# Nanobody substitutions against Propeptide PepSY and peptidase M4

The target was Propeptide PepSY and peptidase M4 from Ancylobacter, possibly a single domain of it.

Target sequence: MTRTTSIPASFLASLLALAFLSTPLSAQATIGIDEALTIARAQGMTVVAKLEHEHEKGVSKWEAEGLGADGKKMEIEIDAVSGKILKKDVK

Starting nanobody, numbered sequentially along the chain: QVQLAESGGGLVQPGGSLRLSCSASGGISSIRLVGWYRQAPGKQRELVASILLFSGGFTNYADSVKGRFTISRDNVEKRVYLEMNNLKPEDTAVYYCNAKNALSDYWGQGTQVTVSS

A model of the two together, with the target as the first chain:
């Protein structure tokens, strides 16, 4: 007797469904400078003087420094993956 | 170039609900963020809610509307909505749709929301 075993078609359909579900999320996609600038401007930074991408302790972020409409200094930190505002300081 | 149109404003009693809609046309492929702003008489225009048109579509809300307002998008119809629930008299304002990229702002004409008993 040979060692051949057949796999039912229903198992193949399940493997295809699992392959679809295992499609990787865009977890590595980070926002670029144009997205970061857009977010900073939406937070009221009318003059963007400095924008830095930093990676520290497994966290990627954009740090924006500039001025608000009233001329006061602003500092904003943005999560580089989600675009979430991590910190907003106005002097 | 980019043209925005708001709809859904009106008069509502306190505790009521409204849904604002913003539609966009023109060269919208460069737009990165849509926000709703409001301006009450004698006050500065303020950001109410925003939604990113990239990444996971992260949303941001003013503290005064958190838990009551929801911003959302419909990519098929190219629309952004502001669902406003449990409305209060202090929500009375002209509401503006705003579309942003790194360099530009585009504004709608505004829609009046009045919350009064």
């Amino acid at each position: 007797m040979t060692r051949t075993t057949s796999i039912p078609a229903s198992f193949l359909a399940s493997l295809l469904a699992l392959a679809f579900l295992s499609t990787p999320l865009s977890a590595q996609a980070t926002i670029g400078i144009d997205e970061a600038l857009t977010i900073a401007r939406a937070q009221g930074m009318t003059v963007v003087a400095k924008l830095e991408h930093e990676h520290e302790k497994g966290v990627s972020k954009w740090e924006a420094e500039g001025l608000g409409a009233d001329g006061k200094k602003m500092e904003i930190e943005i999560d580089a993956v989600s675009g979430k505002i991590l910190k907003k300081d106005v002097k | 170039q980019v043209q925005l149109a708001e709809s859904g404003g009106g008069l509502v009693q306190p505790g009521g609900s409204l849904r604002l809609s913003c539609s966009a046309s023109g060269g919208i492929s460069s737009i990165r963020l849509v926000g709703w702003y409001r301006q009450a008489p004698g006050k500065q225009r303020e950001l109410v809610a925003s939604i990113l048109l990239f990444s996971g579509g992260f949303t941001n809300y003013a503290d005064s509307v958190k838990g009551r307002f929801t911003i959302s998008r419909d990519n098929v119809e190219k629309r952004v909505y502001l669902e406003m629930n449990n409305l209060k008299p202090e929500d009375t304002a002209v509401y503006y749709c705003n579309a942003k990229n790194a360099l530009s702002d585009y504004w709608g004409q505004g829609t009046q929301v009045t919350v009064s008993s």

Every structure and effect on binding described here was computed, not measured.

## CDR2 and the CDR3 side of the helix

The first variant combined Phe58Arg and Lys100Ala. Binder Phe58 had rested against target Lys84, and binder Lys100 against target Arg41 and Ala42. The pair was predicted to weaken binding greatly. No reliable binding arrangement emerged, and neither substitution could be singled out.

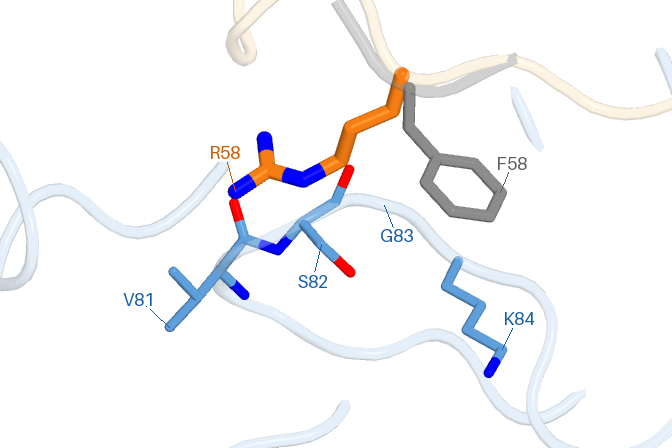
Phe58Arg near target Val81, Ser82, Gly83 and Lys84, with the variant overlaid on the earlier pose (old side chain gray, new orange, target residues blue). Throughout, dashed lines are the polar contacts of just the one model drawn; the text goes by what most predictions agree on, which may be fewer bonds.

Phe54Asn and Asp105Ser replaced a ring lying against target Ile31, Glu35 and Ile39 and a salt bridge to target Arg41. The computed effect was unfavorable. Asn54 only grazed Ile31, Ser105 only grazed Arg41, and binder Ser55 lost its hydrogen bond to the target Val81 backbone. New contacts elsewhere apparently could not replace the lost nonpolar surface and charge pairing.

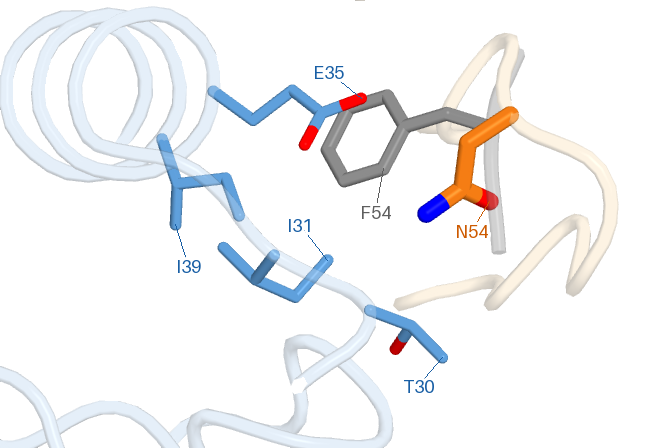
Phe54Asn near target Thr30, Ile31, Glu35 and Ile39.

Leu52Ile altered a side chain touching target Ile39 and Gly83. The result was a tighter predicted binder, which became the template. Ile52 kept Ile39, while binder Phe58 took over the contact with Gly83. Branching closer to the backbone may have let these neighbors fit together better.

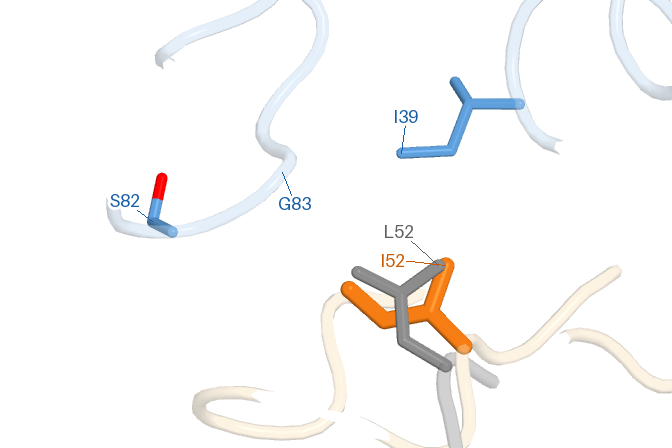
Leu52Ile near target Ile39, Ser82 and Gly83.

Ser104Gly removed a side chain from a position that just brushed target Arg41. Afterward, predicted affinity was much lower, and the complex could not be modelled with confidence. So faint a contact did not explain the loss; glycine may have made CDR3 too flexible.

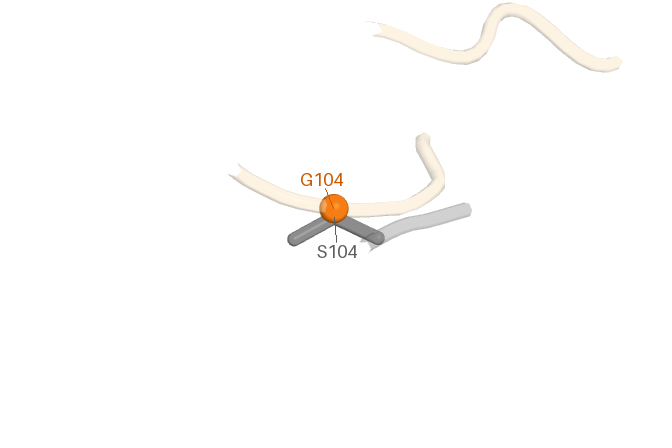
Ser104Gly overlaid on the earlier pose, with no target residue close enough to draw.

## The helix face and the Gly83–Lys84 loop

Leu33Tyr came with Phe58Arg. Binder Leu33 had covered target Thr38, Ile39 and Ala42, and binder Phe58 had covered target Gly83 and Lys84. In the predictions, this variant came out far behind the template. Tyr33 retained only Ala42 and Arg58 only Lys84. The bulky ring may have fitted the helix poorly, and arginine put like charges together, but their shares were unresolved.

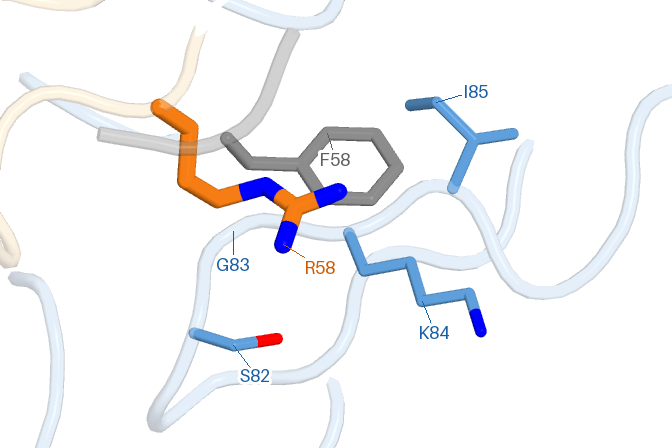
Phe58Arg near target Ser82, Gly83, Lys84 and Ile85.

Leu33Phe and Lys100Asp changed two side chains that together spanned target Thr38, Ile39, Arg41 and Ala42. They sharply weakened predicted binding and left the nanobody's position uncertain. Aspartate might seem a natural partner for Arg41, but it lacks lysine's long hydrocarbon stem. Crowding by Phe33 was also possible.

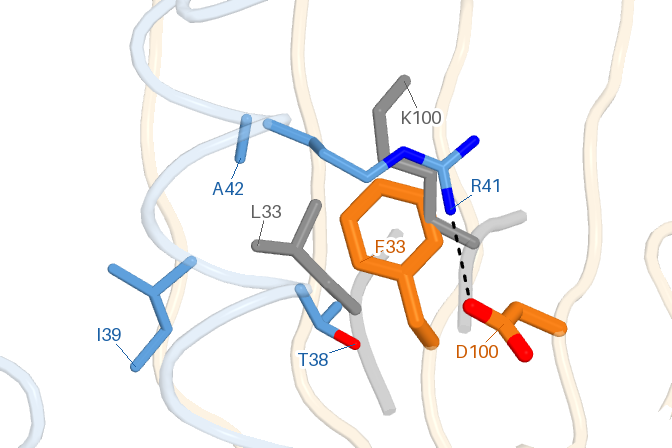
Leu33Phe and Lys100Asp near target Thr38, Ile39, Arg41 and Ala42.

Ile52Leu and Phe58Arg replaced the side chains facing target Ile39 and the target's Gly83–Lys84 loop, respectively. Their modelled effect on binding was unfavorable. Leu52 still met Ile39, but Arg58 reached only Lys84, and binder Leu33 lost target Thr38. Undoing the earlier gain at position 52 could have accounted for some or all of the drop.

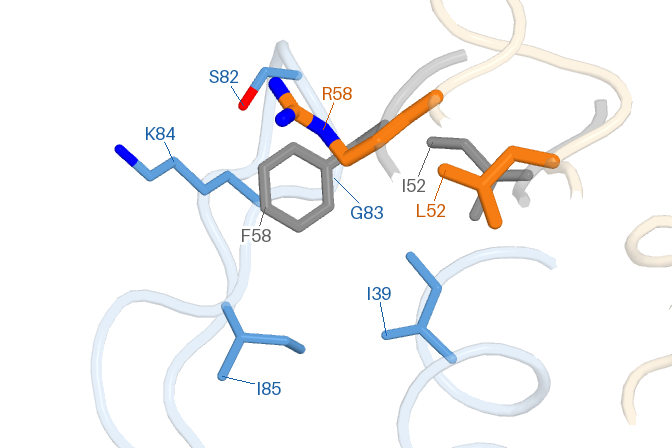
Phe58Arg and Ile52Leu near target Ile39, Ser82, Gly83, Lys84 and Ile85.

Leu103Asp and Asp105Tyr moved an acidic group along CDR3, where Leu103 had skimmed target Arg41 and Asp105 had formed a salt bridge with it. This gave a far looser predicted binder than the template, with no dependable docked structure. An acid at 103 apparently could not stand in for the one at 105, though either substitution might have been disruptive itself.

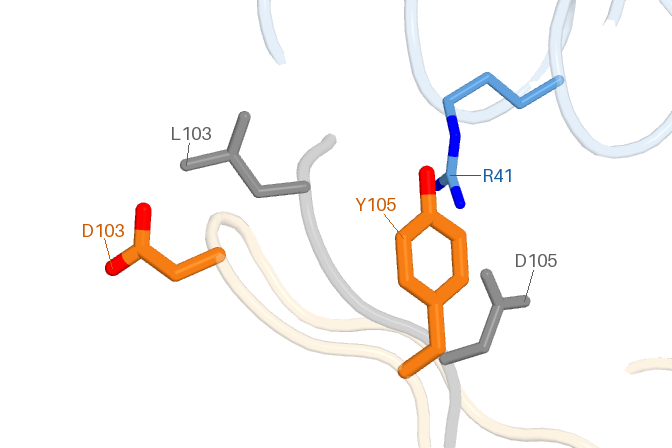
Asp105Tyr and Leu103Asp near target Arg41, overlaid on the earlier pose.

Lys100Gly, made alone, removed the side chain lying along target Arg41 and Ala42. Computed affinity fell steeply, and no convincing complex remained. The lysine stem probably supplied useful packing or supported CDR3. Its loss could also have explained the earlier variants carrying alanine or aspartate here.

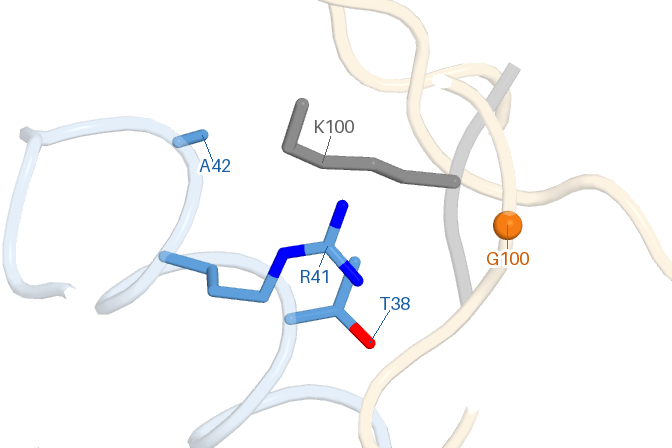
Lys100Gly near target Thr38, Arg41 and Ala42.

## The edges of the site and the contacts around Ile39

Phe58Tyr and Ser104Thr modified the ring against target Gly83 and Lys84 and the residue at the fringe of target Arg41. The variant came out ahead in predicted binding and became the template, retaining Ile52. Both positions kept the same partners, so contacts did not explain the gain. Tyrosine's hydroxyl may have suited a polar edge, or threonine may have steadied CDR3; neither was tested alone.

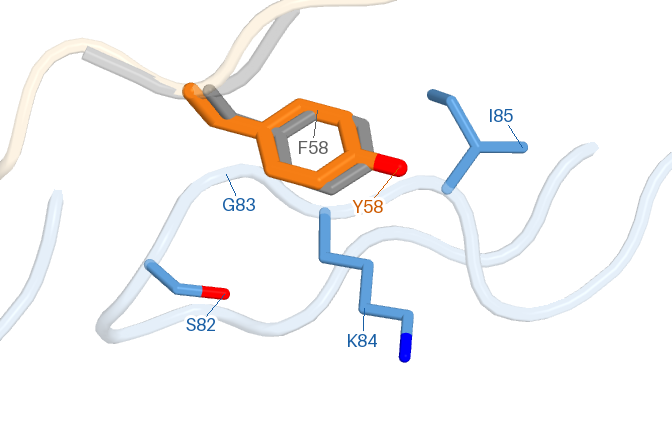
Phe58Tyr near target Ser82, Gly83, Lys84 and Ile85.

Ile52Glu and Asp105Asn added a charge opposite target Ile39 and removed the one paired with target Arg41. They were predicted to weaken binding severely. The nanobody had no trustworthy placement, plausibly because a carboxylate suits a nonpolar partner poorly and a neutral amide cannot form a salt bridge.

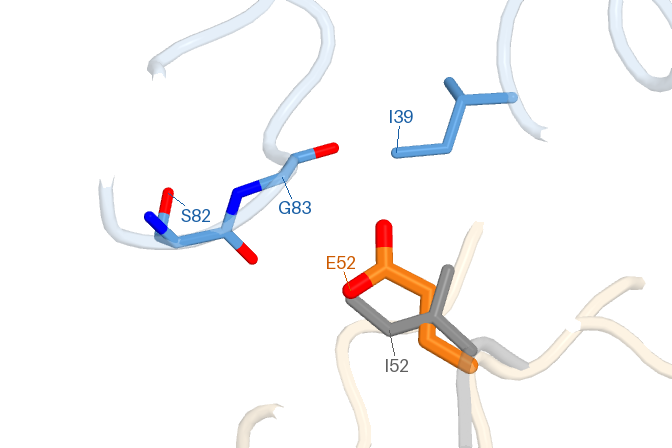
Ile52Glu near target Ile39, Ser82 and Gly83, overlaid on the earlier pose.

Leu33Met exchanged the branched side chain over target Thr38, Ile39 and Ala42 for a linear one. The expected effect was unfavorable. Met33 lost Thr38, although binder Lys100 picked it up and binder Ser55 gained target Ser82. Hydrophobicity alone seemed insufficient, and leucine's shape probably mattered.

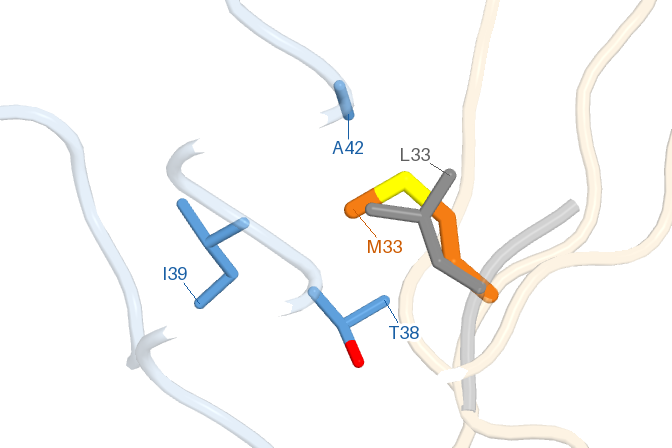
Leu33Met near target Thr38, Ile39 and Ala42.

Ile52Leu, this time alone, restored the original residue opposite target Ile39. It produced a looser predicted binder than the template. Leu52 kept Ile39 and regained target Gly83, but binder Leu33 lost Ile39. This suggested that isoleucine helped by accommodating its neighbors.

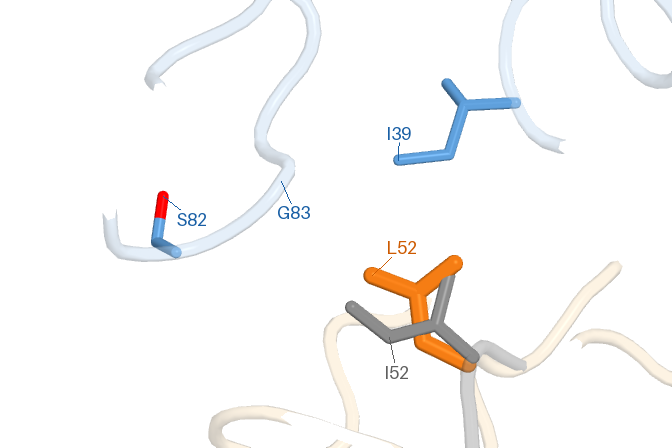
Ile52Leu near target Ile39, Ser82 and Gly83.

Leu33Gly stripped away the side chain covering target Thr38, Ile39 and Ala42. Modelled affinity was then far lower. Gly33 scarcely reached Thr38, and the interface shifted: binder Ser50 hydrogen-bonded to the target Ala42 backbone, binder Phe54 traded target Ile31 for Thr38, and binder Ser55 lost its bond to target Val81. Leucine had probably helped hold CDR2 in register with the target.

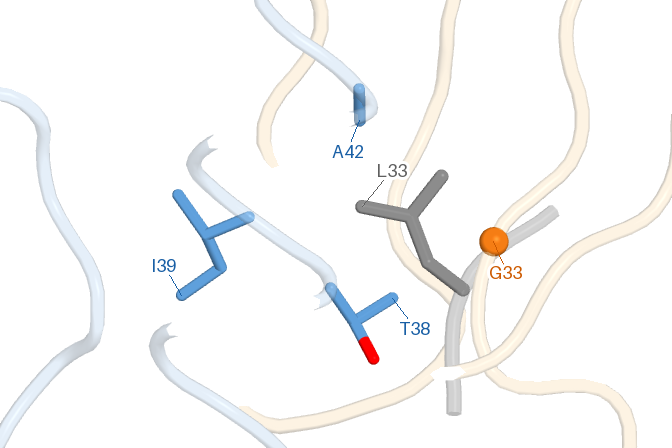
Leu33Gly near target Thr38, Ile39 and Ala42.

## The helix and the charged residues Arg41 and Lys84

Leu33Met was next paired with Asp105Glu, changing the contact with target Thr38, Ile39 and Ala42 and lengthening the acid bridged to target Arg41. The prediction put this variant far behind the template and gave no credible binding geometry. Methionine alone had cost less, which implied that glutamate added harm despite keeping the charge, perhaps by overreaching.

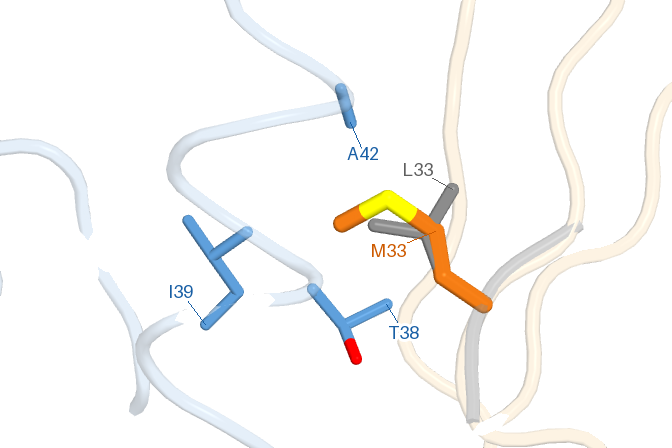
Leu33Met near target Thr38, Ile39 and Ala42, overlaid on the earlier pose.

Tyr58Asp and Leu103Ser replaced the ring against target Gly83 and Lys84 and a marginal contact with target Arg41. Together they greatly weakened computed binding. Asp58 formed a salt bridge with Lys84, and Ser103 stayed at the margin of Arg41. However, Asp58 missed Gly83, binder Leu33 lost target Thr38, and both Leu33 and binder Ile52 lost target Ile39. The new charge pair apparently did not offset that packing, though Ser103 may have shared responsibility.

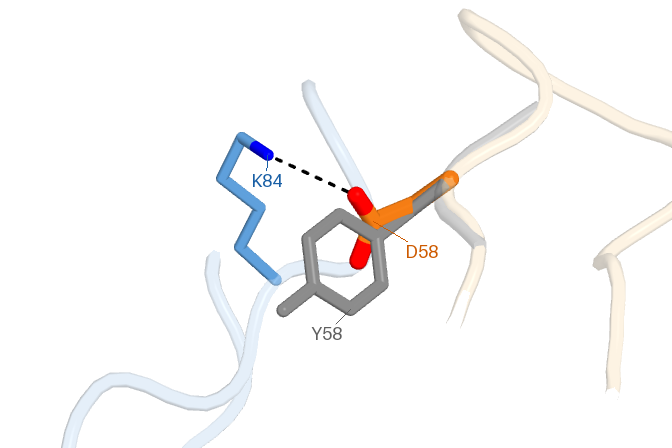
Tyr58Asp near target Lys84, with the old binder overlaid on the new pose.

## The interface as a whole

The best design carried Leu52Ile, Phe58Tyr and Ser104Thr. It was predicted to bind far better than the starting nanobody, with moderate confidence in the modelled interface.

Final sequence: QVQLAESGGGLVQPGGSLRLSCSASGGISSIRLVGWYRQAPGKQRELVASIILFSGGYTNYADSVKGRFTISRDNVEKRVYLEMNNLKPEDTAVYYCNAKNALTDYWGQGTQVTVSS

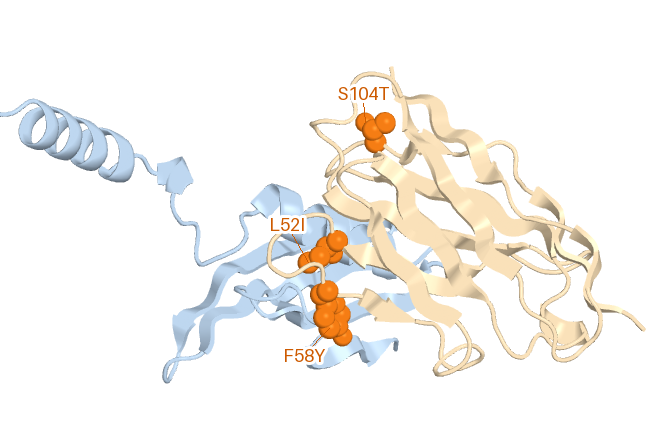
The final complex, with the target pale blue, the binder pale orange and side chains differing from the start shown as orange spheres.

The predictions favored closely fitted nonpolar side chains around target Ile39: binder Leu33 across Thr38, Ile39 and Ala42, Ile52 beside it, and Phe54 extending to target Ile31 and Glu35. They also favored a ring at binder position 58 against target Gly83 and Lys84. Near target Arg41, they favored the long Lys100, the short acidic Asp105, and serine or threonine at 104. Support for Phe54, Tyr58, Thr104 and Asp105 came only from paired substitutions.

Other contacts were never tested by substitution. Binder Arg32 formed a salt bridge with target Glu35, and binder Ser55 hydrogen-bonded to the target Val81 backbone. The backbones of binder Asn101 and Ala102 bonded to target Arg41 and Thr38, respectively, with Ala102 also touching target Asp34 and Leu37.

The predictions disfavored glycine at binder positions 33, 100 and 104, methionine at 33, and leucine at 52. Variants with a ring at 33, a charge at 52 or 58, or any tested replacement at 105 also fared worse, always alongside another substitution. Overall, the predictions favored small changes of shape that preserved packing against the helix over adding charges.